# A minibinder against a Sphingomonadaceae polyhydroxyalkanoic acid system protein

Target sequence: MATPTIIEIPHNLGRDEARRRMAAGIGKLASHIPGGAATVTHSWPSQDQLSLTVTTMGVEVPCTVDAQDTRLRVTLQLPAMLGLMSGPIKAIVQKQGERLLLDKKPDQTA

Starting binder: SRRERLIRRLKRKRKENKSPAVRNMLQFLIEIAEDLEPDEGLDEMIDILEEVMEVVLKFPSPELRAGIAAVYALVNLFKYVFGN

Backbone model:
Amino acid sequence: MATPTIIEIPHNLGRDEARRRMAAGIGKLASHIPGGAATVTHSWPSQDQLSLTVTTMGVEVPCTVDAQDTRLRVTLQLPAMLGLMSGPIKAIVQKQGERLLLDKKPDQTA
Amino acid sequence: SRRERLIRRLKRKRKENKSPAVRNMLQFLIEIAEDLEPDEGLDEMIDILEEVMEVVLKFPSPELRAGIAAVYALVNLFKYVFGN
């Protein structure tokens, strides 16, 4: 049984705006997956929780993104056999999320 | 630049490899690397991607492939949430 990897990414959007952006983004992601290399299916178990499953060649990674007032709480159910790679994988998600979510302010102009 | 060198190495290793699974994993890493922006976290991200590349080349597994695909999906979700 794999222990989920938990990643918390701070943001300044507020829960409702984070939810709205997650909904827009998952729609784009579901329609834009390169050349059949992986599939993404998604659902909304609750208003503020997005569930997605990334599947490649029959191996599934369930993920959740929970929109909270000041952070996104992301879970990844990485296979336990990943071992030492779970750390670098977590780090990619954590660092890219922090860069994108904290560095983009609502009043920035293009 | 370190980013451009990383991308060239990933593409070279992908071209050299016959395994579709390894080629797919390297392609995901290439695309993540191509989206990196020049900011104070760039060198750290490059270090992480190099570490992941080395494991992909030495110890590929279906579980590693799925983990990398999940990272790709989540990073792109975040980009859509905040990207233009």

The site on this polyhydroxyalkanoic acid system protein is a largely hydrophobic surface of strands and helices, bordered by charged residues. The 84-residue binder meets it mainly through helices 3 and 4. All structures and effects on binding described here come from computation, with no experiment behind them. Each mutant carries one swap and is compared with the parent, the best design so far.

## Helices 3 and 4 and the loop before them

Provided M45->I is present, the binder's predicted hold on the target loosens sharply. The helix 3 methionine lies against target I92, K95 and Q96, whereas isoleucine only grazes Q96, and binder I48 also loses K95. The shorter, branched side chain probably lacks the reach to cover this target helix.

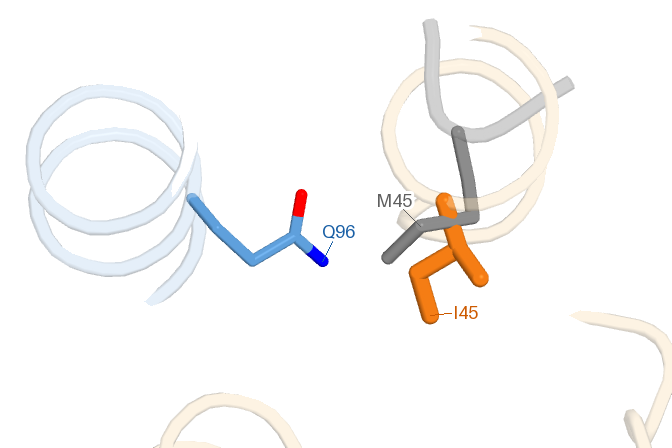
M45->I near target Q96, with the old side chain in gray, the new one in orange and target residues in blue. Throughout, dashed lines are the polar contacts of just the one model drawn; the text goes by what most predictions agree on, which may be fewer bonds.

Consider F78->S, which tends to worsen modelled binding. The helix 4 phenylalanine contacts target I9, V74, V93 and G97. Serine keeps V93 and hydrogen-bonds to Q96 in a shifted pose, apparently a poor exchange for the ring's hydrophobic surface.

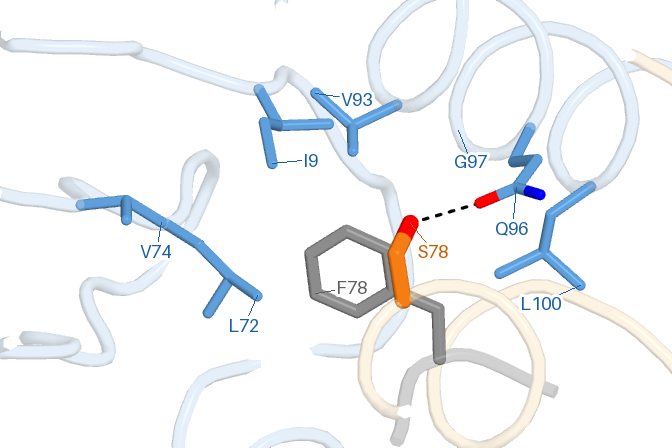
F78->S among target I9, V74, V93, Q96 and G97.

Our model suggests that L74->F hinders recognition of the target. This helix 4 leucine sits against target V74, L76 and V93. Phenylalanine gives up V74 and adds V54, V61 and C63, but the binder shifts, suggesting that the ring fits only at the expense of the surrounding interface.

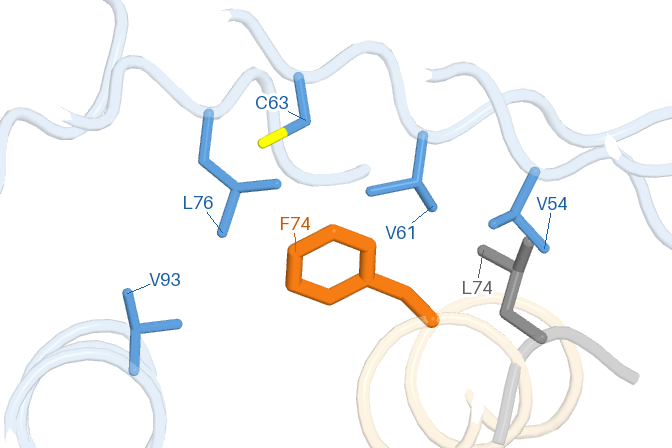
L74->F among target V54, V61, C63, L76 and V93.

The predicted affinity conferred by Y80->I roughly equals the parent's. Near the end of helix 4, isoleucine keeps the tyrosine's contact with target G25 but drops K28, while binder L77 loses G25 and I26. The contacts do not explain why these losses cost so little.

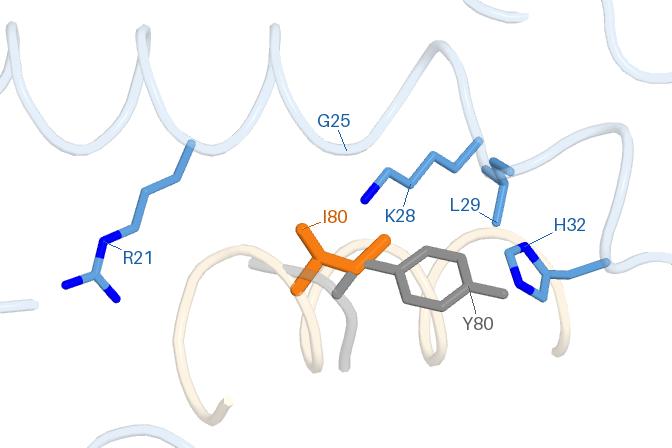
Y80->I beside target G25, K28, L29 and H32.

With V75->H in place, the binder's grip is expected to weaken. The helix 4 valine rests against target Q96, and histidine hydrogen-bonds to it instead. The pose moves and binder D39 leaves target R99, so accommodating the larger, polar ring may cost more than the bond returns.

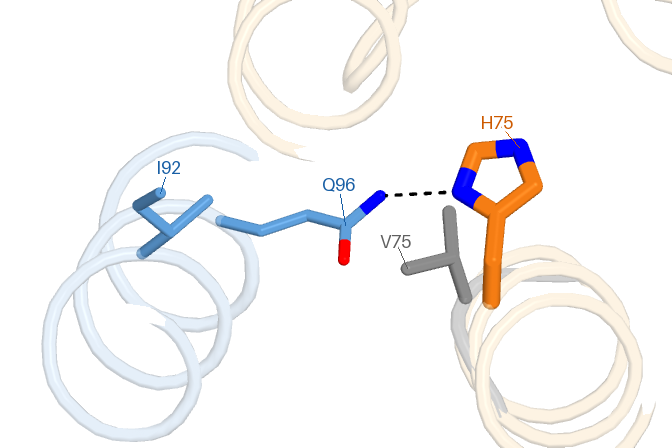
V75->H beside target I92 and Q96.

Consider E37->Y, which leaves computed binding about where it is. In the loop before helix 3, glutamate forms a salt bridge with target R99, while tyrosine leans on K104. Either the bridge contributes little, as is common for exposed charges, or the new contact compensates.

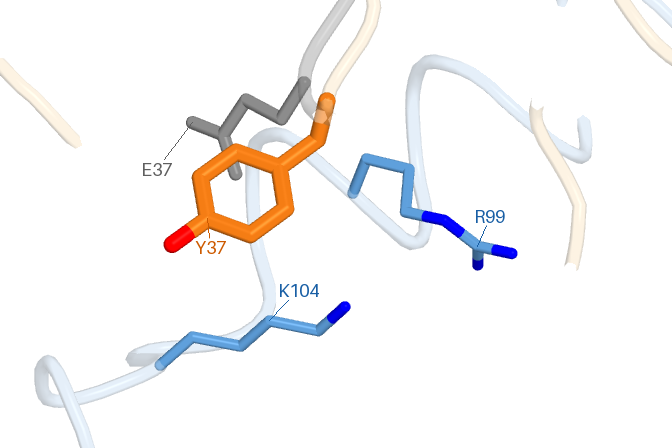
E37->Y with target R99 and K104.

The model suggests that A66->Y severely hinders recognition. Early in helix 4, alanine touches target V59, and tyrosine extends to T56 as well. Distant contacts rearrange too, with binder E44 losing its packing against target K95 and approaching the like-charged D103. There is probably too little room at position 66 for a large ring.

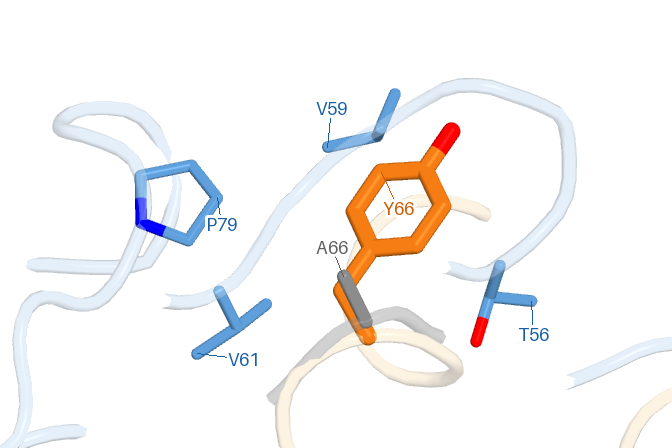
A66->Y among target T56, V59, V61 and P79.

The affinity computed for Y72->W is about level with the parent's. Tyrosine on helix 4 meets target P34, and tryptophan spreads onto L29, H32 and I33 as well. Binder F82 loses target L100, which may offset the broader contact.

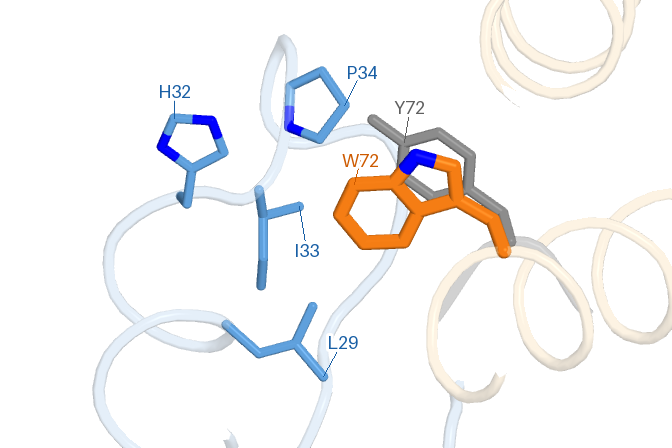
Y72->W against target L29, H32, I33 and P34.

Provided the binder carries M45->Q, its modelled hold becomes much looser. Glutamine keeps target K95 and hydrogen-bonds to Q96, but gives up methionine's contact with I92, and binder I48 again loses K95. Together with the isoleucine mutant, this suggests that the position needs both length and nonpolar character. The starting design remains the parent.

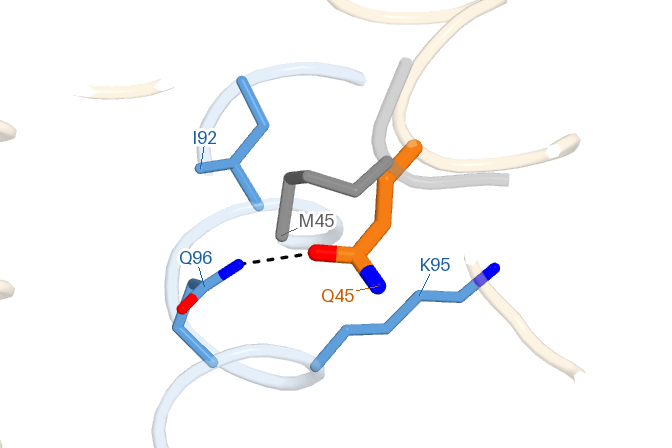
M45->Q beside target I92, K95 and Q96.

## Along helix 4 and the charged rim

Consider R65->A, which tends to improve predicted binding. Arginine near the start of helix 4 lies across target T56 and M57, which alanine only skims. Binder A21 and P62 now reach M57, although F82 loses target L13. Removing the long, charged side chain plausibly lets the binder settle closer to M57. This mutant becomes the parent.

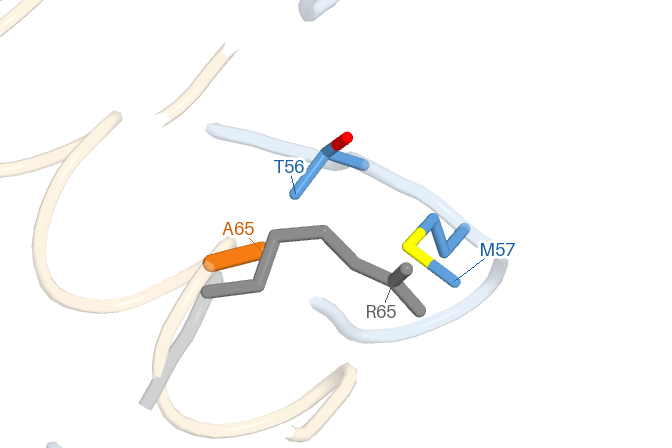
R65->A beside target T56 and M57.

Our model suggests that I68->L has little effect on recognition. The helix 4 isoleucine has no lasting contact with the target, and leucine just brushes target I89. Moving a branch at so marginal a position seems to change little, and I68 stays.

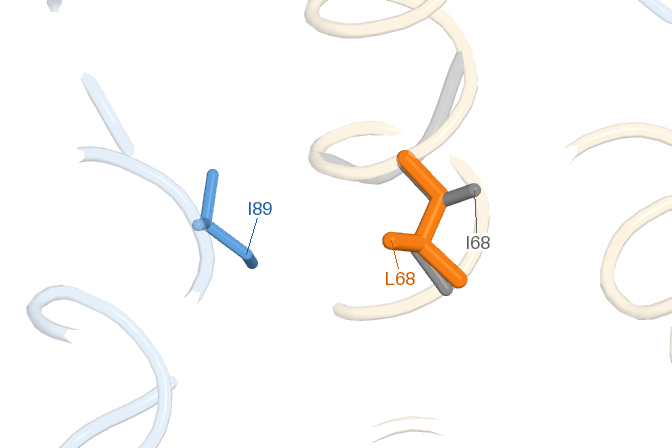
I68->L near target I89.

The expected affinity with E37->V roughly matches the parent's. In this parent the loop glutamate lies near target D103, another negative charge. Valine removes that pairing and grazes R99, while binder I32 gains target I92. As with tyrosine, the charge appears dispensable, but the swap is not kept.

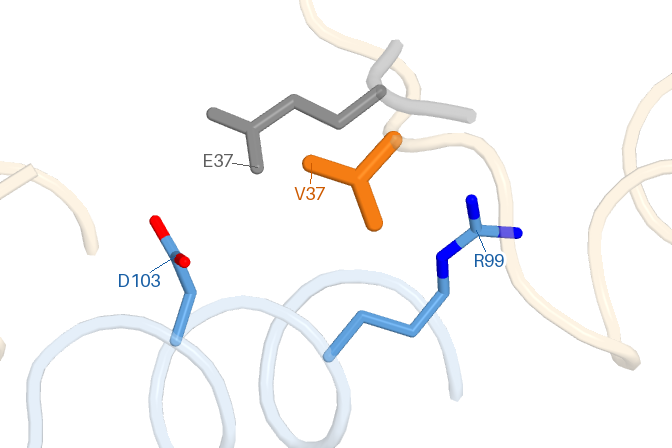
E37->V with target R99 and D103.

Once V71->A is present, the binder's hold is predicted to tighten. Valine in the middle of helix 4 presses against target I89, I92 and V93. Alanine scarcely reaches them, and binder E63 loses target L82. The contacts alone do not explain the gain, though relief of crowding or alanine's stronger helix preference could. The new parent carries A65 and A71.

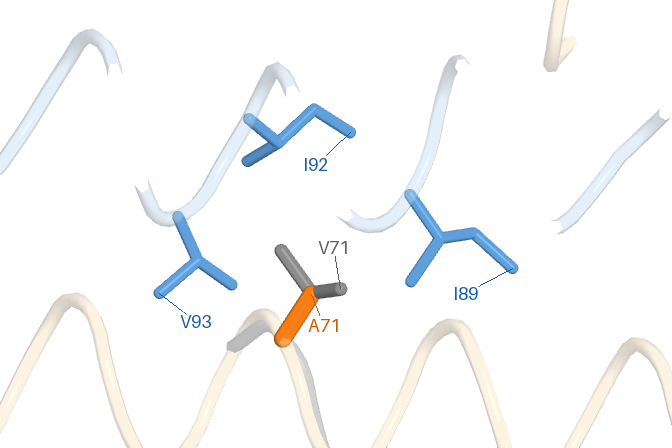
V71->A facing target I89, I92 and V93.

Consider K79->R, which tends to leave modelled binding alone. Late in helix 4, both side chains make only glancing contact with target L100. The charge is conserved and arginine finds no new partner, which may be why nothing changes. The parent keeps K79.

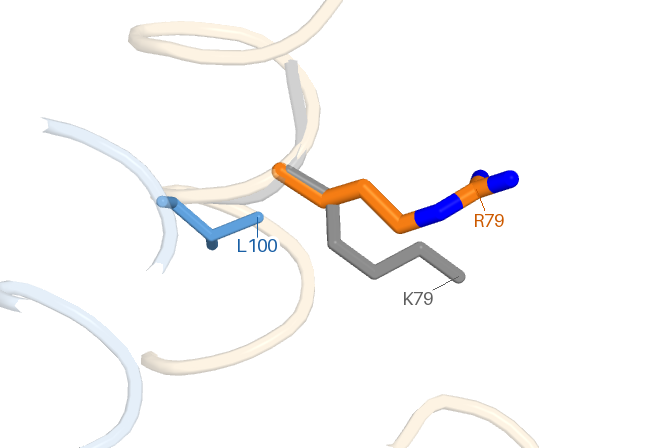
K79->R near target L100.

The model indicates that V81->A enhances recognition. At the end of helix 4, valine contacts target R21 and M22, with a backbone hydrogen bond to R21. Alanine retains only the packing against R21, but binder F82 gains R21 and M22, and L77 gains target L50, while F78 loses target V74. The smaller residue seems to let its large neighbours seat better. A81 joins A65 and A71 in the parent.

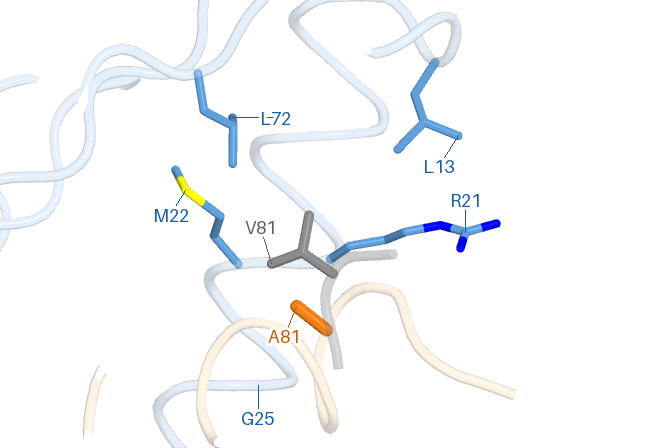
V81->A among target L13, R21, M22, G25 and L72.

The predicted affinity conferred by L74->V is about the same as the parent's. Leucine now reaches target C63, V74, L76 and V93. Valine keeps only V93, which binder F78 loses. Given the phenylalanine result on the starting design, this pocket seems to tolerate underfilling better than overfilling. Leucine stays.

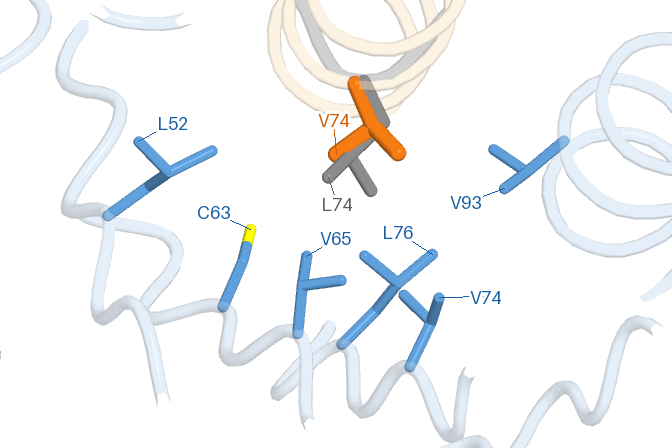
L74->V among target L52, C63, V65, V74, L76 and V93.

## The entry to helix 3

With E40->P present, the computed hold on the target stays much the same. Neither residue makes a persistent target contact from this loop, although binder Q27 loses target P34. The loop apparently accepts proline's rigidity without benefiting, and E40 is retained.

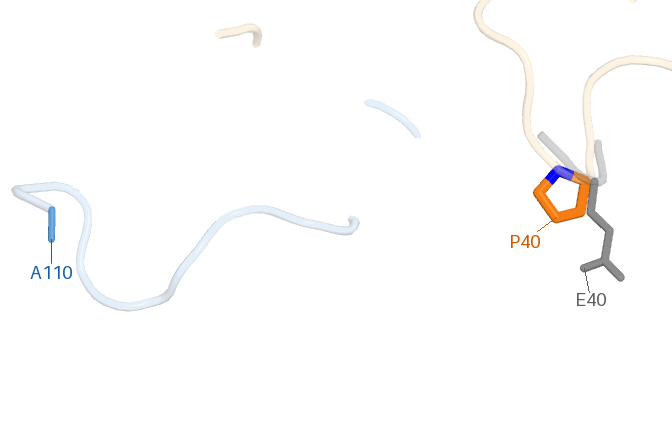
E40->P with target A110.

Consider G41->S, which leaves predicted binding essentially unchanged. At the start of helix 3, neither glycine nor serine engages the target steadily, so the added hydroxyl presumably has nothing to offer the interface. The parent stands.

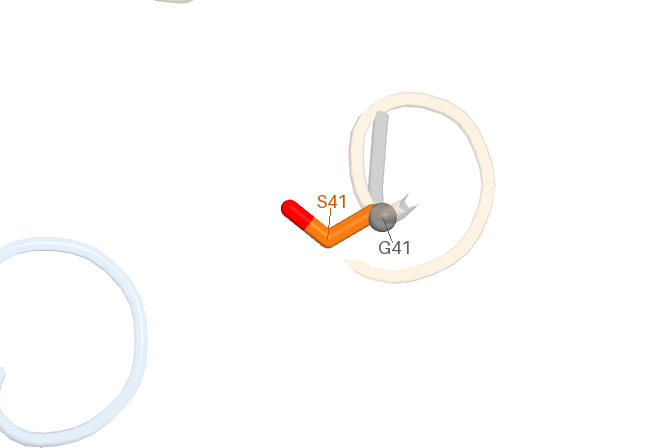
G41->S, with no target residue close enough to be drawn.

## The whole interface

The best design combines R65->A, V71->A and V81->A. It is predicted to bind far better than the start, and its interface is modelled with confidence.

Final binder: SRRERLIRRLKRKRKENKSPAVRNMLQFLIEIAEDLEPDEGLDEMIDILEEVMEVVLKFPSPELAAGIAAAYALVNLFKYAFGN

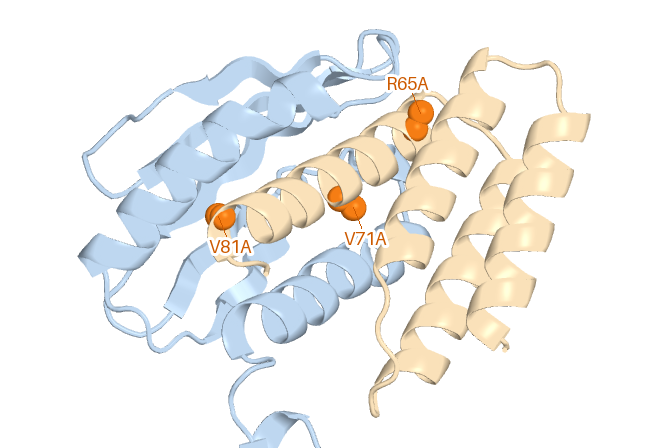
The final complex, with the target in pale blue, the binder in pale orange and the side chains changed by R65->A, V71->A and V81->A as orange spheres.

The predictions favor a hydrophobic binding face that mixes large anchors with small neighbours. The clearest anchors are binder M45, long and nonpolar against target I92, K95 and Q96, and binder F78, whose ring meets target I9, V93 and G97. Binder L77 and F82 extend that face, and I48, V52, V55 and L64 cover the patch around target M85 and P88, though none of these is tested by a swap.

Between the large residues, the predictions favor alanine at binder positions 65, 66, 71 and 81, leucine or valine at 74, and valine over histidine at 75. Positions 37, 40, 41, 68, 72, 79 and 80 accept the alternatives tried without clear gain. The swaps to avoid put bulky rings at 66, 74 or 75, shorten the side chain at 45, or trade nonpolar packing for a hydrogen bond to target Q96, an exchange that accompanies weaker predicted binding at 45, 75 and 78 alike.